Interviewer: The target is a cupin type-2 domain-containing protein from Eggerthellaceae, possibly just one domain of it: MPVYKNRETQRVEKVNGGEGFMIRDRLLSEEKIAEVGGKCTYISQITVEPASSLGIHKHEGECELYFVTSGKALYTENDVEYEVVPGDAMLCESGSTHGIKNASDTEPLTFVAVIMQDPE

The starting design is a 70-residue minibinder: FGERTLTREELARLARYFEAELRRAGASEHTIRGYLRIAARMRREGQPGRSILKVVEILIEKARRAYRRQ

A model of the two together, with the target as the first chain:
């Protein structure tokens, strides 16, 4: 069936040394994305709980796109902080660091995360 | 491999096998490094060893198909 409903989620604490919890919703299973993903090696919808964050981390040999779908956040890339809202997209290119913090103590932050391998 | 994730040593052994099979299939060093990052990420996330092995097998077969036609 080509519509992926009722996906299992994972609740993970202190991702990348951040605070609190995120919920990972893999839009494609690891096996499916290995089969069909090409340069895309990861695609998930992420929920960062209130007062929670994903810690600063570096990408090498790959880049990561975030696309914010609800809530609001403080996005940090290479030590520069940006306020981001639904509809904003952020690309952390290979060699850069980034992290994202839910700017709300009461509402969840959601975004789609996509990892793409660097070109040959 | 079972329900627990791989130890560092188990991942290292799997990575050597994965790398060797990808080279044998004709994959570039760039492709090999990218595929190795997938397995490392899965372990970092605590994913079961059986899941990591299954993905490794899928990627090896994918490489074999891709380079067999060259």
């Amino acid at each position: 069936m080509p519509v992926y409903k009722n996906r299992e989620t994972q609740r993970v604490e202190k991702v990348n040394g951040g605070e609190g919890f995120m919920i990972r919703d893999r839009l494609l299973s690891e096996e499916k994305i290995a089969e069909v993903g090409g340069k895309c090696t990861y695609i998930s919808q992420i929920t960062v709980e209130p007062a929670s964050s994903l810690g600063i981390h570096k990408h090498e040999g790959e880049c990561e796109l975030y696309f914010v779908t609800s809530g609001k956040a403080l996005y940090t890339e290479n030590d520069v902080e940006y306020e981001v809202v639904p509809g904003d997209a952020m690309l952390c290119e290979s060699g850069s660091t980034h992290g994202i913090k839910n700017a709300s103590d009461t509402e969840p932050l959601t975004f789609v995360a996509v990892i793409m391998q660097d070109p040959e | 491999f079972g329900e627990r994730t791989l130890t560092r040593e188990e991942l290292a052994r799997l990575a050597r096998y994965f790398e060797a099979e990808l080279r044998r299939a004709g994959a570039s060093e760039h492709t090999i490094r990218g595929y190795l990052r997938i397995a490392a990420r899965m372990r970092r996330e605590g994913q079961p060893g059986r899941s990591i092995l299954k993905v490794v097998e899928i990627l090896i077969e994918k490489a074999r198909r891709a380079y067999r036609r060259q």

How does it sit?

Designer: All structures and binding changes here come from computation, not measurement. On the binder's second helix, H30 meets the target's D118 to E120, while R37 and R41 form salt bridges with target E62 and E30. The third helix lies against target E30, E31, A34 and E35. This design is our first baseline.

Interviewer: The first trial mutates the binder with Y35L, R37L and L59V. What happens?

Designer: Predicted binding is greatly reduced, and no reliable pose emerges. Leucine cannot reproduce R37's salt bridge to target E62 or its hydrogen bond to the G61 backbone. That is a plausible cause, though the mutations come together.

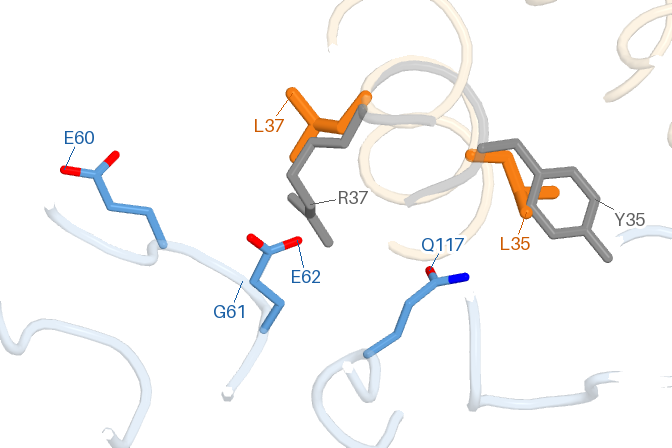
R37L and Y35L laid onto the earlier pose near target E60, G61, E62 and Q117, with old side chains gray, new ones orange and target residues blue. Here and below, any dashes link polar atoms that lie close in one sampled model; the description keeps to bonds found in a majority of the models.

Interviewer: What about Y35F, Q47H and K54E?

Designer: This is a much poorer predicted binder, with no dependable pose. Histidine may disturb Q47's hydrogen bond to target E30, and K54E puts an acid where lysine lay against target E31, inviting repulsion.

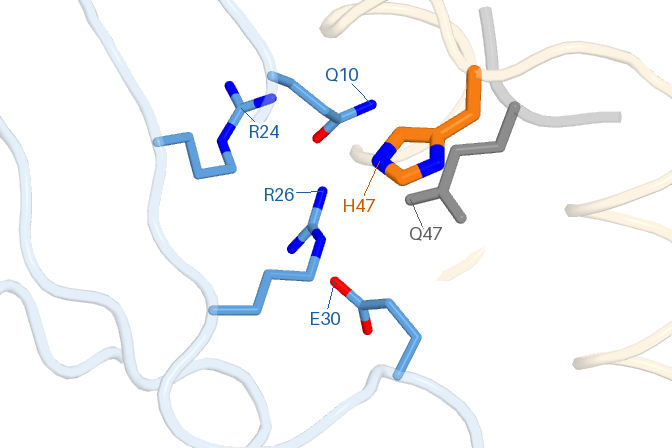
Q47H with target Q10, R24, R26 and E30.

Interviewer: And H30R with R37S?

Designer: It is far less likely to bind, by the model, which cannot place it confidently. H30 hydrogen-bonds to the backbone of target D118 and P119, a fit arginine may not match, and serine is probably too short to replace R37.

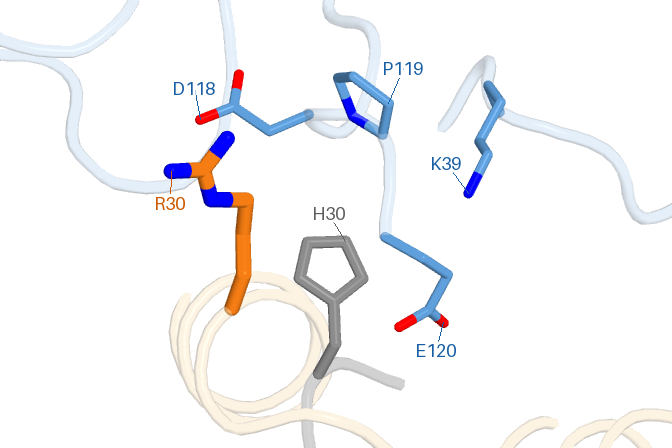
H30R with target K39, D118, P119 and E120.

Interviewer: Suppose we take R37Q, R41S and Q47N?

Designer: That underperforms badly in silico, leaving the pose uncertain. The arginines that pair with target E62 and E30 both become neutral, which probably suits this acidic surface poorly.

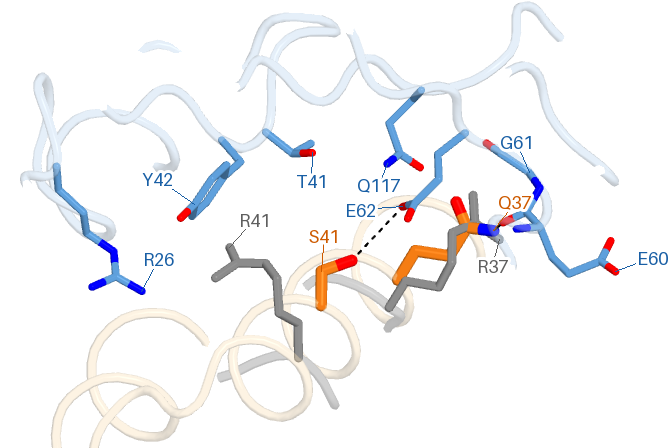
R37Q and R41S near target R26, T41, Y42 and E62.

Interviewer: How do R13E, Q47L and L59Y fare?

Designer: Predicted binding is improved, making this the baseline. In the binder's loop, L47 gives up glutamine's hydrogen bond but rests on target R26 as well as E30, perhaps against their nonpolar stems. Y59 keeps the contact with target A34, and E13 makes no lasting contact. New hydrogen bonds link binder T31, R37 and E45 to target E120, E60 and Q10. No single mutation can take the credit.

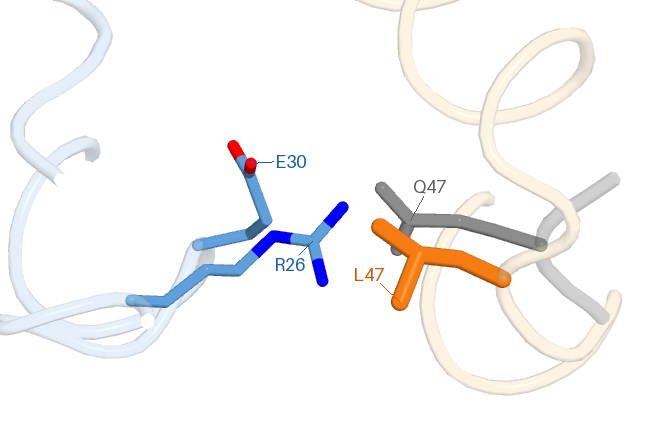
Q47L with target R26 and E30.

Interviewer: From there, G34E, E45A and I58V?

Designer: The design is predicted to bind far worse and lacks a trustworthy pose. Alanine removes E45's salt bridges to target R24 and R26, while glutamate may crowd the spot where G34 grazes target Q117.

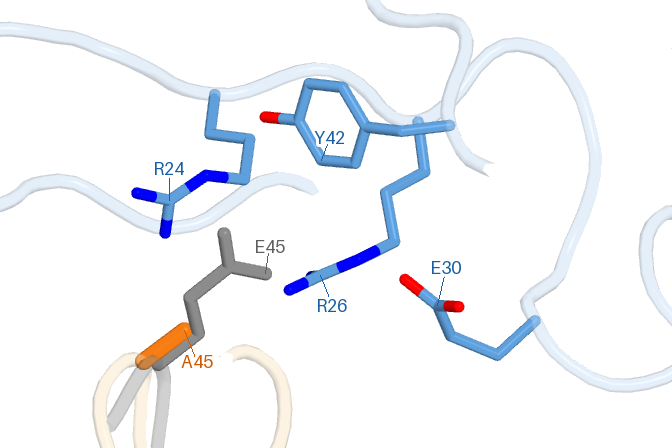
E45A laid onto the earlier pose near target R24, R26, E30 and Y42.

Interviewer: What of E45D with Y59I?

Designer: Predicted binding is reduced. D45 retains both salt bridges and I59 still touches target A34, but binder R37 loses its bridge to target E62. Smaller side chains may subtly shift the fit.

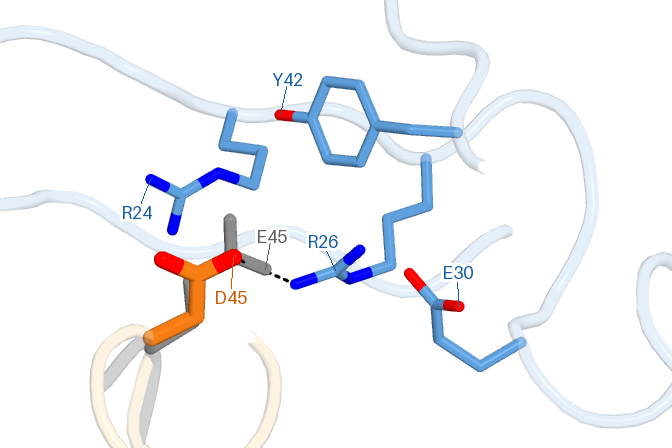
E45D with target R24, R26, E30 and Y42.

Interviewer: And E45D alongside H30P and K62M?

Designer: It is a far poorer predicted binder, without a credible pose. Proline can distort a helix and cannot supply H30's side-chain hydrogen bonds. K62 only brushes target A34 and E35 in this baseline, so I suspect the proline more.

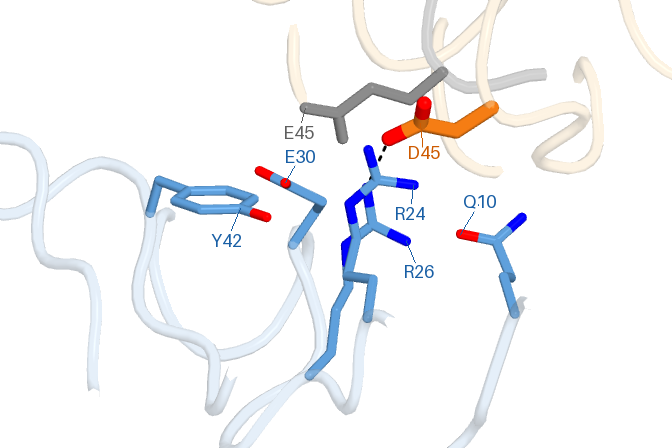
E45D near target Q10, R24, R26 and E30.

Interviewer: What comes of G34T, L47M and I58V?

Designer: Predicted binding is essentially unchanged, so the baseline stays. T34 settles against target Q117, and M47 keeps leucine's contacts. The shorter V58 loses target E31, and binder T31 loses its bond to target E120. Gains and losses may cancel.

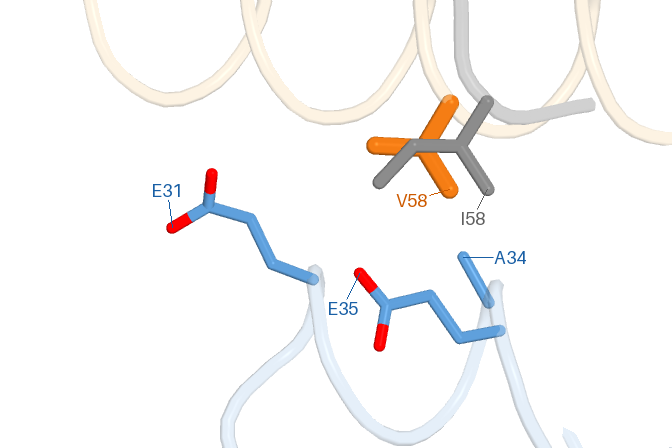
I58V with target E31, A34 and E35.

Interviewer: How about F18M and V56A?

Designer: The pair outperforms the baseline in silico and is carried forward. Neither position, in the binder's first and third helices, touches the target consistently before or after, so contacts don't explain it. The binder's own packing may be involved.

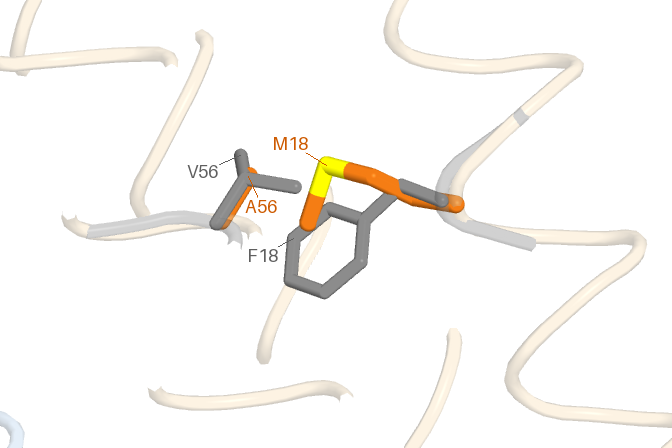
F18M and V56A, with no target residue close enough to draw.

Interviewer: Now R41H, E45V and S51K?

Designer: Binding is much less likely, by the model, and the pose is unresolved. R41's salt bridge to target E30 and E45's to target R24 and R26 all depend on charges these mutations largely remove. S51, which hydrogen-bonds to target E31, changes too.

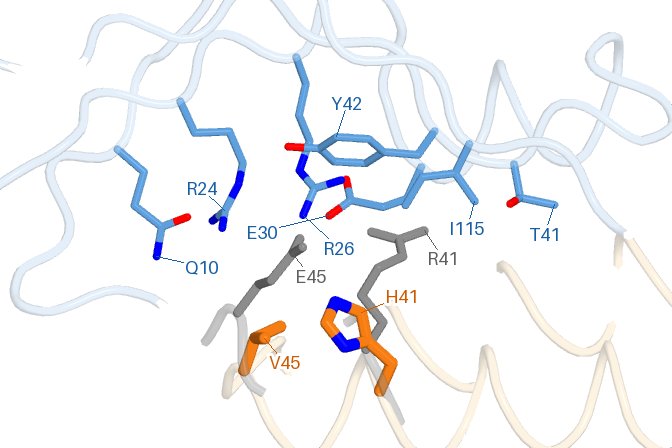
E45V and R41H near target R24, R26, E30, T41 and Y42.

Interviewer: What do S28M, L47F and I58L do?

Designer: Predicted binding falls sharply. M28 trades serine's hydrogen bond to target E120 for packing, while F47 and L58 keep their predecessors' partners. Binder H30 stops packing on target P119, and R37 loses contacts with target G61 and Q117. New bonds from binder K62 and Y67 apparently don't compensate.

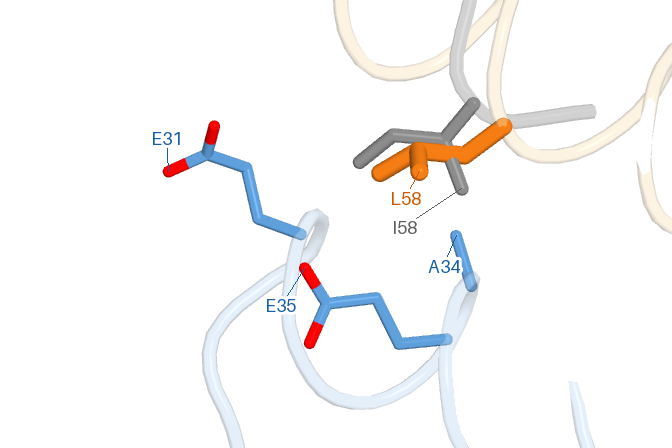
I58L with target E31, A34 and E35.

Interviewer: And Y35R, L47M and S51K?

Designer: This one is predicted to bind worse. R35 gains a hydrogen bond to target Q117, K51 forms a salt bridge with target E31, and M47 keeps leucine's contacts. But binder R37 loses its own bond to Q117, and H30 its bond to target P119. New contacts may be displacing established ones.

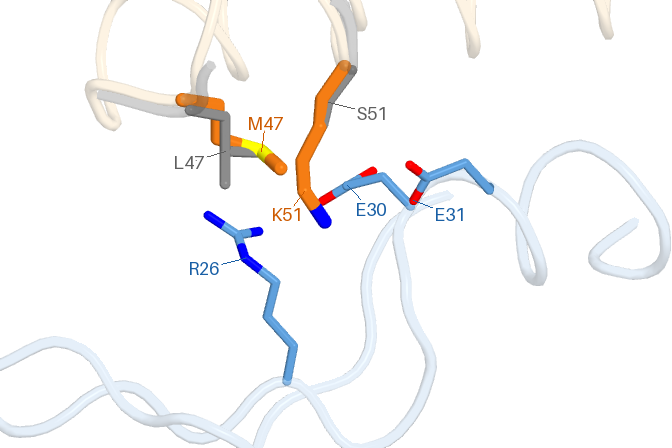
L47M and S51K with target R26, E30 and E31.

Interviewer: What happens with S28Y, H30Y and E45M?

Designer: It underperforms heavily in silico, with no convincing pose. Bulky tyrosines replace the binder's hydrogen-bonding residues beside target D118 to E120, and methionine cannot form E45's salt bridges. Either change could matter.

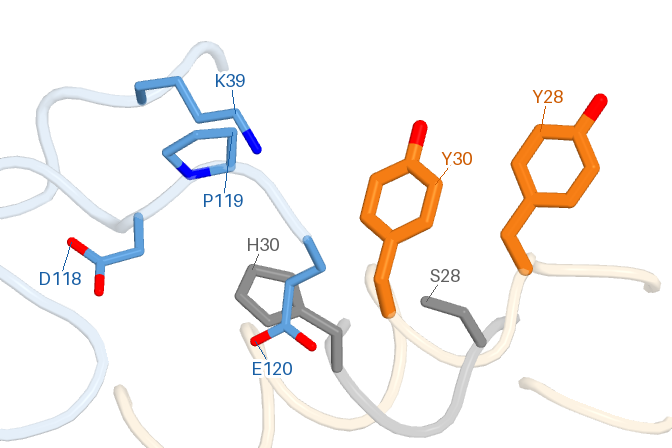
H30Y and S28Y with target K39, D118, P119 and E120.

Interviewer: How does K54E do with Y59F?

Designer: It is a poorer predicted binder. E54 still lies against target E31, now with like charges close together, a plausible penalty. F59 keeps touching target A34, but binder H30 loses its hydrogen bond to target P119.

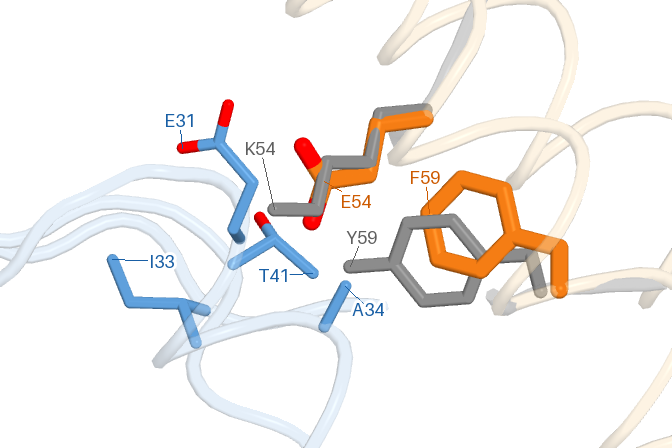
Y59F and K54E with target E31, I33, A34 and T41.

Interviewer: What about G26R, I38V and L53I?

Designer: These improve predicted binding and join the baseline. The smaller V38 still rests on target T41, and binder V55 now reaches target A34, perhaps reflecting a closer fit. Binder positions 26 and 53 make no lasting target contact before or after, and the individual contributions are unclear.

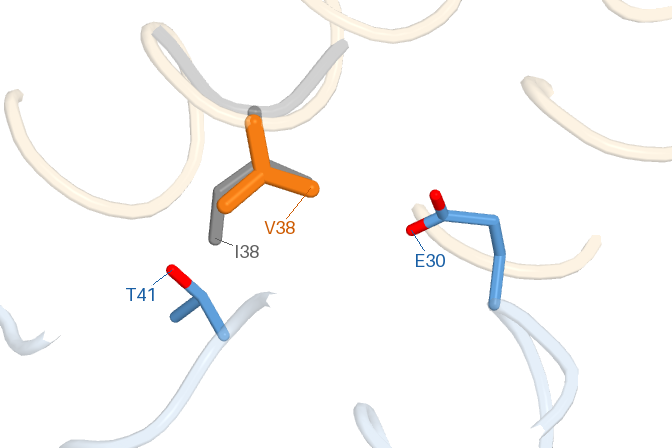
I38V with target E30 and T41.

Interviewer: And L47V, I58F and K62A?

Designer: The design is predicted to bind much worse. The short V47 loses target E30 and scarcely reaches target R26, while A62 loses lysine's hydrogen bond to the target's A34 backbone. F58 keeps isoleucine's partners, so the lost contacts seem the likelier cause.

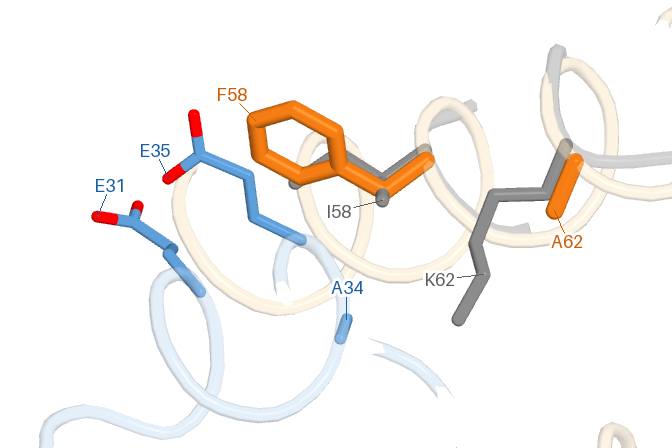
I58F and K62A with target E31, A34 and E35.

Interviewer: Which design comes out best?

Designer: The one carrying R13E, F18M, G26R, I38V, Q47L, L53I, V56A and L59Y. It is a far better predicted binder than the start, with a confidently modelled interface: FGERTLTREELAELARYMEAELRRARASEHTIRGYLRVAARMRREGLPGRSIIKVAEIYIEKARRAYRRQ

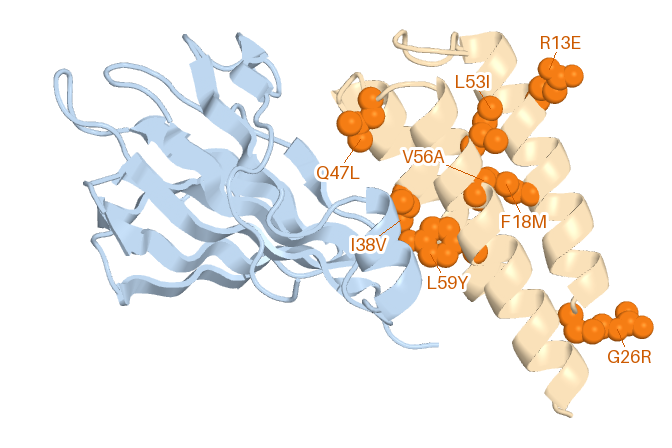
The final complex, with the target pale blue, the binder pale orange and side chains that differ from the start as orange spheres.

Interviewer: So what does this target want?

Designer: The predictions favor keeping the binder's polar anchors: S28 and H30 at target D118 to E120, R37 at target E60 to E62 and Q117, R41 at target E30 and T41, and E45 at target R24 and R26. On the third helix, S51 and K62 supply hydrogen bonds to target E31 and A34.

Around these, they favor nonpolar packing: valine at 38 against target T41, leucine or perhaps methionine at 47 over target R26 and E30, and M42, V55, I58 and Y59 along the target's helical stretch from E30 to E35.

They disfavor neutralizing the charged anchors, replacing H30, putting an acid at 54 beside target E31, and shortening both 47 and 62. Extra contacts appear not to help when established ones are lost. Because every trial combines mutations, each of these preferences remains an inference.